Mutating an antibody Fv against an acyl carrier protein

The target is acyl carrier protein from Candidatus Staskawiczbacteria: MAADSIQERVIAKICEYFGKEREEVTPETRFREDVLADSLDTVEIIMELEEEFGINLSDDVVEKIRTVGQAAEQVAIAVAIASKKTE

Starting Fv, numbered sequentially along each chain: VH: QVQLQQSGPGLVKPSQTLSLTCGISGDSISSQFPLWNWLRQSPSRGLEWLGRTNRIYGFINDYAVSMKSRITINPDTSRNQFSLQLNSVTPEDTAVYYCARDLFHRGGVRRRRFDVWGRGTLVTVSS VL: QSVLTQPPSASGTPGQRVTISCSGSSSISDRDGINWYQQVPGKPPKLLIYYNDERPSGVSDRFSGSKSGTSASLAISGLQSEDEADYYCEAYDRSLKAEVFGGGTKLTVL

A model of the two together, with the target as the first chain:
């Protein structure tokens, strides 16, 4: 399933950005509480995910993201939408 | 058009709390993407960033690690302002204090750093 | 051991080009780029250059910025007496989790 592949790619990008080992990050990992992301880190990682996957995430969607798994879920939804437009 | 108006006492005794307020006109403390900062400047330490408050994505305050144990920044939506409280001050906290806006643009647009500043408030910590 | 190091002073004569350096340690992040501020005595800093080389509206094209690695340079061409001021670079330090400023460069126009 493309969603599982997307989740692993999202986790990898987050590990790279925050200098974390893969084992430190799970879908339940919280950006603010567990990774200690500041407000600008949150913006930057979202922008890197948008670039990585060739997608756009609306501000309303981004506002609801609290965990790594939620980020991956929204990326997967956006990728699916973008794939349909290219048909 | 965005202007920042600072207020607060200019003299604080050691061990007390320094309190300053920054009023905002031409923008809103509740706007989602501006960041609202406190900084200070002294001859011995130069310019120092202290912390910020903002509403970005369910928003929390960000504080310089060196200040974290003593600092609080609070938004006040009803008065369209934000405050600085710095506890347990010493003479080393004597400085000109500034509030400043950090204008942010998402979507790959490079943001402007501290693009609007208050006039500054000299706070002297002395007995 | 300042995180951003600037020369304490610089000088030039009217019409000349002057550069001011800013050297960062390895902990300086690319996240916010390098930013530059001008400060005239008695006034707050004014943003001159953001994100390495961008000029805000209203800033003369005599001011330009550049960056290579964690080192940056502010250039002022066609130097004018009004350019006499203090100049600060600024960036985000990932180790300190703080915005950090250079010590400032006092520019004298002779």
């Amino acid at each position: 399933m493309a969603a599982d592949s997307i989740q692993e790619r999202v986790i990898a990008k987050i590990c790279e950005y925050f200098g974390k080992e893969r084992e430190e990050v799970t879908p339940e990992t919280r950006f603010r509480e567990d990774v200690l992301a500041d407000s600008l880190d949150t913006v930057e990682i979202i922008m890197e995910l948008e670039e990585e996957f060739g997608i756009n995430l609306s501000d309303d969607v981004v506002e609801k993201i609290r965990t790594v798994g939620q980020a991956a879920e929204q990326v997967a939804i956006a990728v699916a939408i973008a794939s349909k437009k290219t048909e | 058009q965005v202007q920042l108006q600072q207020s607060g006492p200019g003299l604080v005794k050691p061990s007390q709390t320094l309190s300053l307020t920054c009023g905002i006109s031409g923008d809103s403390i509740s706007s989602q993407f501006p960041l609202w900062n406190w900084l200070r400047q002294s001859p011995s330490r130069g310019l120092e960033w202290l912390g910020r408050t903002n509403r970005i994505y369910g928003f929390i305050n960000d504080y310089a690690v060196s200040m974290k144990s003593r600092i609080t920044i609070n938004p006040d939506t009803s008065r369209n302002q934000f405050s600085l409280q710095l506890n347990s001050v010493t003479p080393e906290d004597t400085a000109v204090y500034y509030c400043a806006r950090d204008l942010f643009h998402r979507g790959g647009v490079r943001r402007r750093r501290f693009d609007v500043w208050g006039r500054g408030t000299l706070v002297t910590v002395s007995s | 051991q300042s995180v951003l190091t600037q020369p304490p002073s610089a000088s030039g004569t009217p019409g000349q080009r002057v550069t001011i350096s800013c050297s960062g340690s390895s902990s300086i992040s690319d996240r916010d780029g390098i930013n530059w501020y001008q400060q005239v005595p008695g006034k707050p800093p004014k943003l001159l250059i953001y994100y390495n080389d961008e000029r805000p509206s209203g800033v003369s094209d005599r001011f330009s910025g550049s960056k290579s690695g964690t080192s940056a340079s502010l250039a002022i061409s066609g130097l004018q007496s009004e350019d006499e001021a203090d100049y600060y670079c600024e960036a985000y330090d990932r180790s300190l989790k703080a915005e950090v400023f250079g010590g400032g460069t006092k520019l004298t126009v002779l």

Structures and binding effects here are model predictions, so experiments might show something different.

1. The first candidate carries heavy-chain F to Y at position 33, F to Y at 59 and D to G at 102. It is predicted to bind the target less readily, and no reliable pose emerges. Heavy-chain F33 only grazed target D59, D102 grazed target L40, and F59 had no steady partner, so the old contacts do not explain the loss.

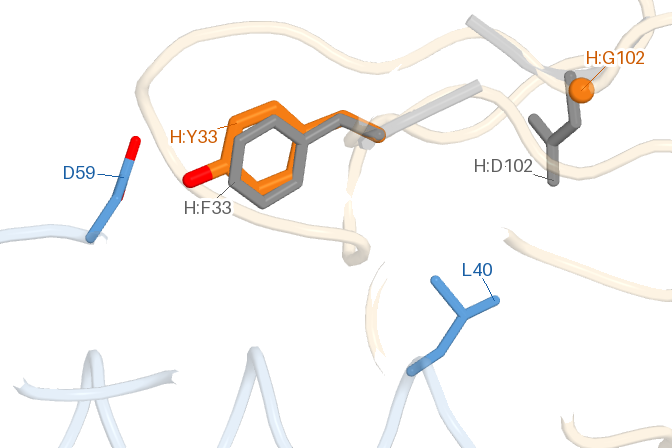
Heavy-chain F to Y at 33 and D to G at 102, overlaid on the earlier pose, with old side chains gray, new ones orange and target L40 and D59 blue. Here and below, any dashes link polar atoms that lie close in one sampled model; the text counts only contacts that most of the models share.

2. This candidate has heavy-chain R to H at position 106 and light-chain R to N at 31. Its predicted affinity decreases, and its placement is uncertain. Heavy-chain R106 formed salt bridges with target E50 and D59, and light-chain R31 with target D38 and D41. Removing both positive charges probably costs attraction to this acidic surface.

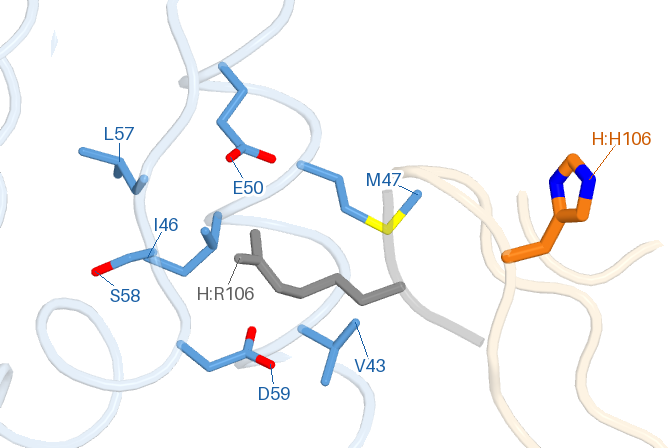
Heavy-chain R to H at 106, overlaid on the earlier pose, near target M47, E50 and D59.

3. The mutations are heavy-chain F to L at position 33, I to F at 60 and R to K at 106, plus light-chain R to F at 31. The modelled interface is plausibly less stable, with no dependable pose. Lysine keeps the charge at 106, but phenylalanine cannot replace the light-chain salt bridges. No mutation can be blamed individually.

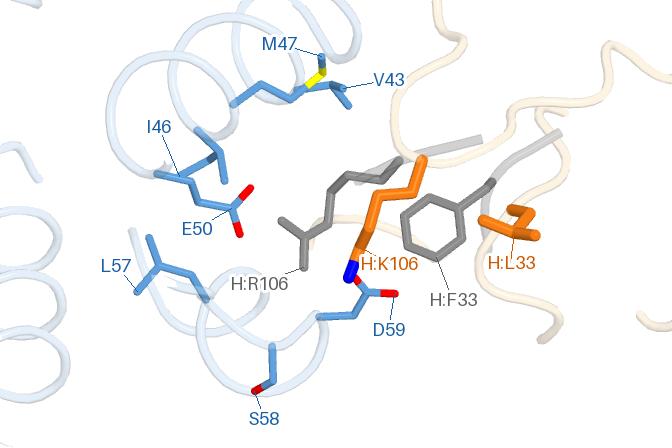
Heavy-chain R to K at 106 and F to L at 33, with target M47, E50 and D59.

4. The heavy chain takes Y to W at position 57, I to N at 60, R to L at 106 and R to G at 111. All told, the variant is expected to bind more weakly, and its pose is unresolved. The old residues touched target V62 and E63, R32, E50 and D59, and L40, respectively, so much of the interface is disturbed at once.

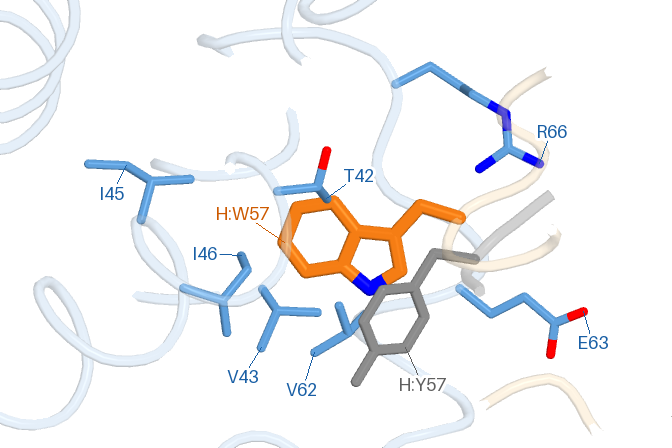
Heavy-chain Y to W at 57, overlaid on the earlier pose, near target V62 and E63.

5. This candidate combines heavy-chain Y to G at position 57, I to S at 60 and R to G at 110 with light-chain Y to R at 92. It is predicted to grip the target better and becomes the working design. Heavy-chain Y57 rested against target V62 and E63, whereas G57 hydrogen-bonds through its backbone to R66 and the backbone of E63. Light-chain Y92 merely brushed target D38, whereas R92 forms salt bridges with D38, D41 and E44 and lies against L40. Either change could explain the gain. Heavy-chain S60 retains contact with target R32, and position 110 still has no steady partner.

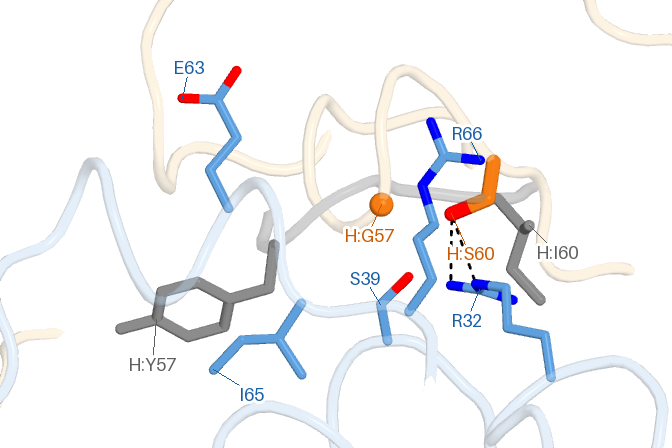
Heavy-chain Y to G at 57 and I to S at 60, with the old binder overlaid on the new pose, near target R32, E63 and R66.

6. Next come heavy-chain R to M at position 52, G to D at 58 and S to Y at 60, with light-chain R to Y at 92. The binder is predicted to engage the target far less readily and cannot be placed reliably. The reversion removes the salt bridges of light-chain R92, while heavy-chain D58 adds negative charge near target E63. Both may contribute.

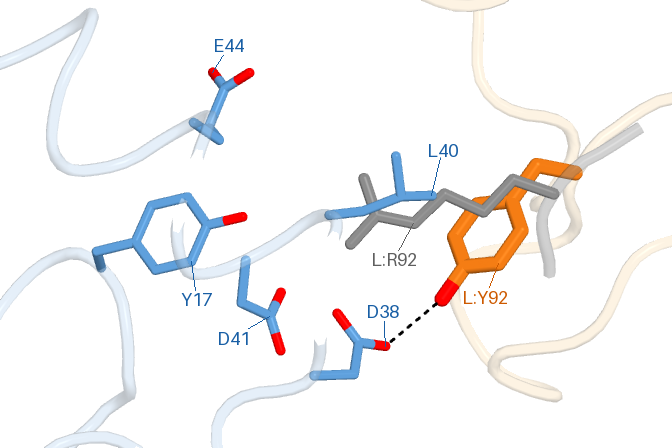
Light-chain R to Y at 92, with target D38, L40, D41 and E44.

7. The heavy chain receives L to I at position 35, R to D at 52 and N to L at 54. Computed affinity decreases. Heavy-chain I35 loses leucine's contact with target L40, and L54 touches target S39 without the hydrogen bond asparagine made. Heavy-chain D52 brings an acid to a position that bordered target D38, a likely mismatch. Light-chain R92 also loses its bridge to target D41.

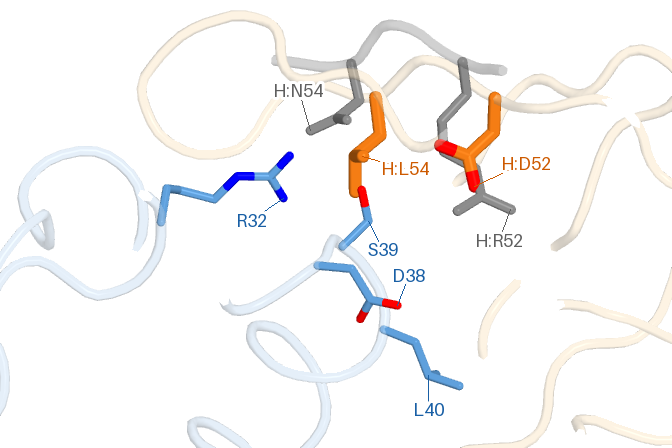
Heavy-chain N to L at 54 and R to D at 52, with target D38, S39 and L40.

8. The mutations are heavy-chain L to R at position 35 and R to I at 106, plus light-chain R to K at 92. The predicted interface is plausibly far less stable, with no trustworthy pose. A charge replaces the hydrophobic partner of target L40, and isoleucine cannot pair with target E50 or D59. Lysine at light-chain 92 stays positive but may bridge several acids less well than arginine's broad tip.

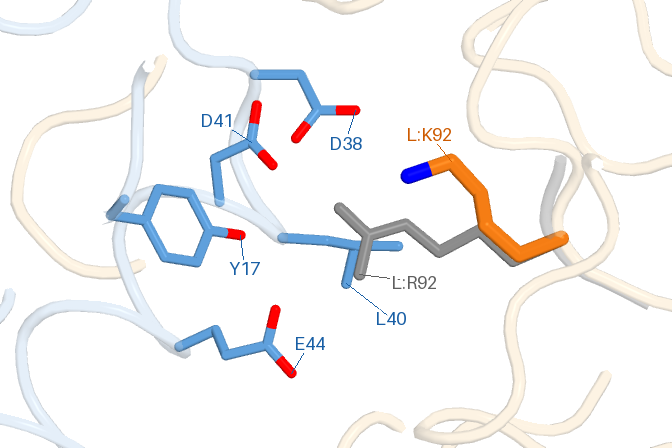
Light-chain R to K at 92, overlaid on the earlier pose, near target D38, D41 and E44.

9. This candidate has heavy-chain R to K at position 55 and light-chain K to R at 97. Overall, it is expected to bind no differently, and the working design stands. Heavy-chain K55 loses arginine's salt bridge with target E63. Light-chain R97 keeps the bridge to target D41 and adds a hydrogen bond to the L36 backbone. These and small gains elsewhere may cancel out.

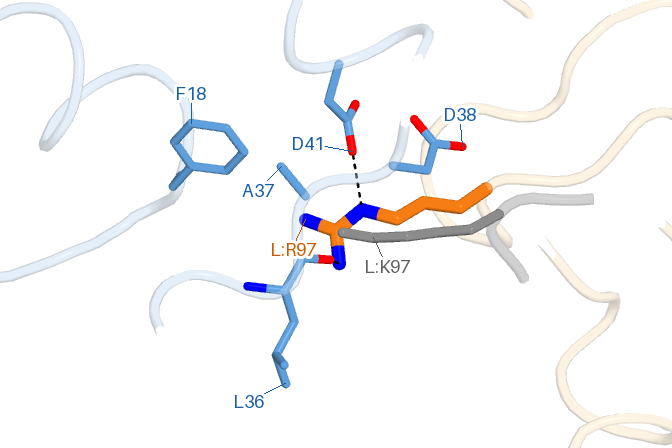
Light-chain K to R at 97, with target L36, D38 and D41.

10. With heavy-chain G to V at position 58 and light-chain R to K at 31, the modelled grip is about the same, so neither is kept. Heavy-chain G58 only skimmed target E63 and R66, and valine finds no steady partner. Light-chain K31 holds the bridge to target E48 but loses E44, suggesting that this pairing is dispensable.

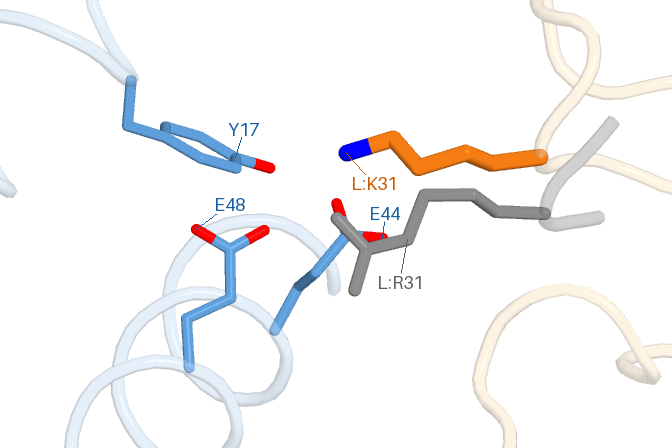
Light-chain R to K at 31, with target Y17, E44 and E48.

11. The heavy chain takes Q to R at position 32, G to Y at 57, G to K at 58 and S to R at 60. It is predicted to bind far less readily, and no credible pose is found. Replacing both glycines may disrupt the loop's backbone bonds to target E63 and R66, and heavy-chain R60 puts a like charge beside target R32. Extra positive charge alone does not appear sufficient.

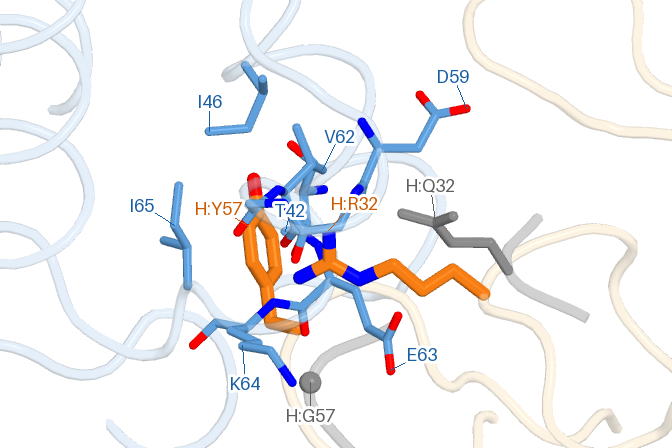
Heavy-chain G to Y at 57 and Q to R at 32, overlaid on the earlier pose, near target D59, V62 and E63.

12. The candidate carries heavy-chain D to L at position 102 and F to H at 104. Predicted affinity increases, making this the working design. Heavy-chain F104 lay against target L40 and V43, whereas H104 touches V43, E44 and M47 and hydrogen-bonds to E44. Heavy-chain L102 only brushes target L40, but removing an acid near an acidic target may help. Heavy-chain Q32 also gains hydrogen bonds to target L57 and D59.

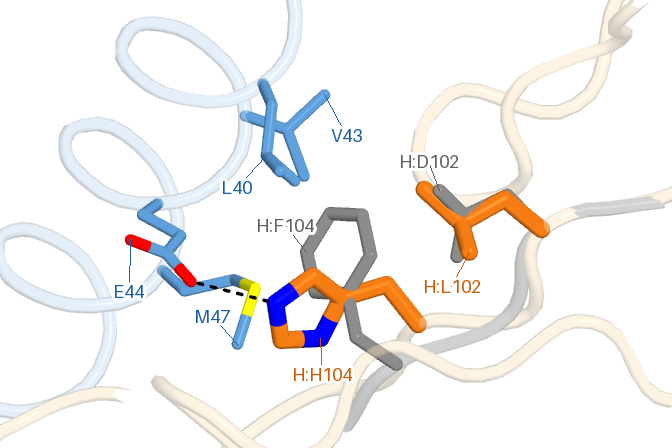
Heavy-chain F to H at 104 and D to L at 102, with the old binder overlaid on the new pose, near target L40, V43, E44 and M47.

13. The mutations are heavy-chain L to T at position 35 and R to K at 106, plus light-chain R to Y at 31. The modelled interface is plausibly as stable as before, and they are not carried forward. Heavy-chain T35 loosens contact with target S39, L40 and V43, while K106 trades bonds to target E50 and N56 for packing against M47. Light-chain Y31 loses contact with target Y17. Closer packing of heavy-chain L102 against target L40 may compensate.

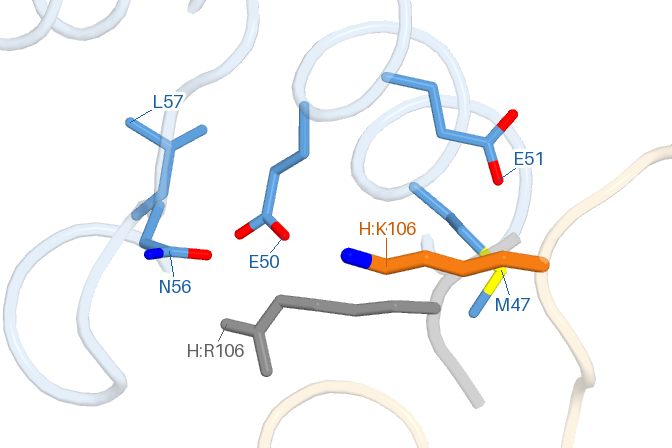
Heavy-chain R to K at 106, with target M47, E50 and N56.

14. The heavy chain receives Q to K at position 32, G to Y at 57 and H to F at 104. Altogether, it is expected to bind more strongly and becomes the working design. Heavy-chain K32 keeps most of glutamine's contacts and adds a salt bridge to target E50 and a hydrogen bond to N56. Heavy-chain Y57 exchanges backbone bonds for packing against target F31, R32 and T42, with a hydrogen bond to T42. Heavy-chain F104 drops the hydrogen bond to target E44 but covers L40 again. Since both reversions are tolerated, neither G57 nor H104 seems essential.

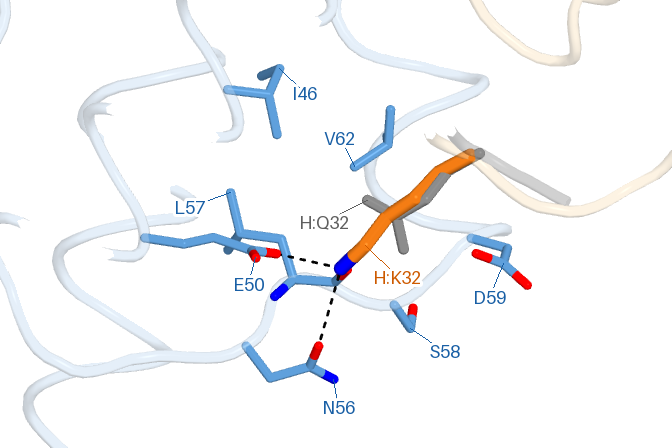
Heavy-chain Q to K at 32, with target E50, N56, L57 and D59.

15. With heavy-chain K to R at position 32 and V to T at 109, the predicted grip is worse. Heavy-chain R32 bridges target E50 and D59 but loses lysine's hydrogen bonds to N56 and D59. Heavy-chain T109 hydrogen-bonds to target E48 but gives up valine's packing against Y17, E44 and E48. The new polar contacts apparently fail to repay the lost fit.

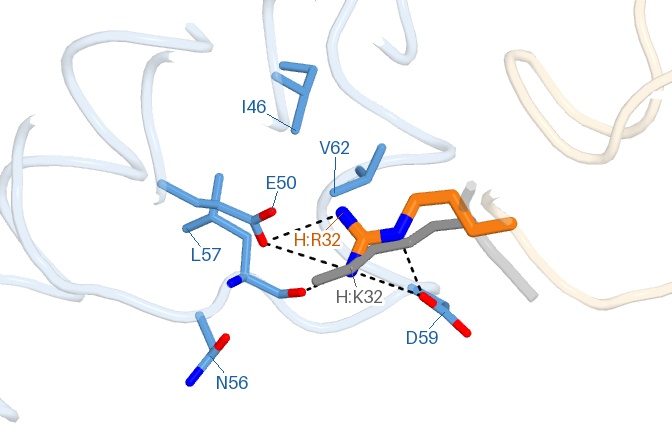
Heavy-chain K to R at 32, with target E50, N56 and D59.

16. This candidate has heavy-chain Y to G at position 57 and L to M at 102. It is predicted to bind more readily and becomes the working design. Heavy-chain G57 gives up the ring's contacts for backbone hydrogen bonds to target V62, E63 and R66, and neighboring G58 bonds to the E63 backbone again. Heavy-chain M102 grazes target L40 just as leucine did, so the loop's closer approach is the likelier cause, though it is not isolated.

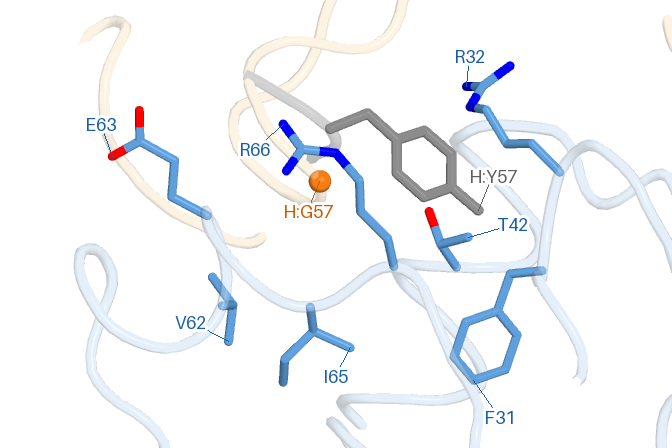
Heavy-chain Y to G at 57, with target T42, V62, E63 and R66.

17. The heavy chain takes G to N at position 58 and G to L at 107. Computed affinity decreases. Heavy-chain N58 rests against target E63 without glycine's backbone bond, and G57 loses its bonds to target V62 and E63. Heavy-chain L107 only skims target E51, as glycine did. A side chain at 58 may hinder the backbone pairing in this design.

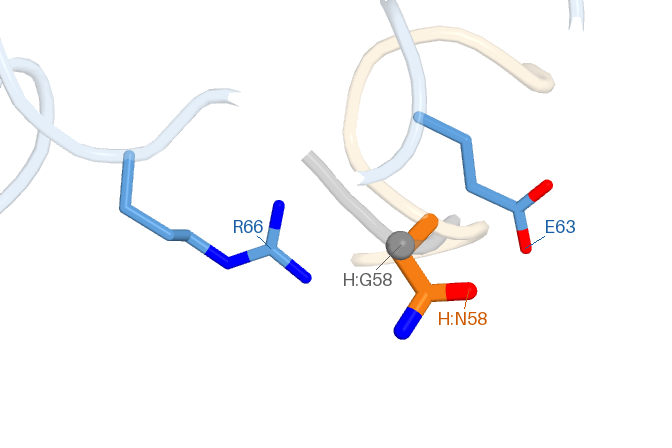
Heavy-chain G to N at 58, with target E63 and R66.

Candidate 16 is the best overall, with a confidently modelled interface and far stronger predicted binding than the start. It differs by heavy-chain K32, G57, S60, M102 and G110, and light-chain R92.

Final sequence: VH: QVQLQQSGPGLVKPSQTLSLTCGISGDSISSKFPLWNWLRQSPSRGLEWLGRTNRIGGFSNDYAVSMKSRITINPDTSRNQFSLQLNSVTPEDTAVYYCARMLFHRGGVGRRRFDVWGRGTLVTVSS VL: QSVLTQPPSASGTPGQRVTISCSGSSSISDRDGINWYQQVPGKPPKLLIYYNDERPSGVSDRFSGSKSGTSASLAISGLQSEDEADYYCEARDRSLKAEVFGGGTKLTVL

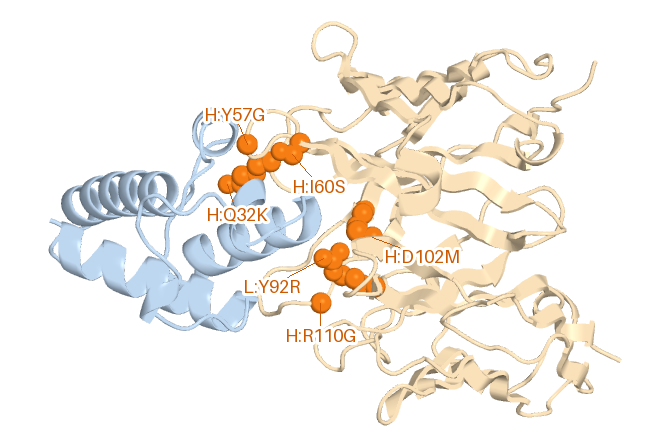
The final complex, with the target pale blue, the binder pale orange and side chains that differ from the start as orange spheres.

The predictions favor a hydrophobic core ringed by well-placed positive charges, although no mutation was tested alone. Heavy-chain F33, L35, I56 and F104 cover the target surface around L40, V43, I46 and M47, and heavy-chain V109 lies against target Y17. Nonpolar side chains suit these sites, though histidine also serves at 104.

Around that core, the models favor light-chain R92 and K97 at target D38 and D41, heavy-chain R52 at target D38, and heavy-chain K32 and R106 at target E50. Heavy-chain R55 pairs with target D60 and E63. Lysine is tolerated at heavy-chain 55 and, in one setting, 106, while arginine is tolerated at light-chain 97. Glycines at heavy-chain 57 and 58 allow backbone pairing with target V62 and E63, although Y57 and V58 each fit some designs.

The predictions argue against adding acids near the target's acidic patches, stripping several salt bridges at once, putting a charge at heavy-chain 35, or crowding heavy-chain positions 57 to 60 with several large side chains.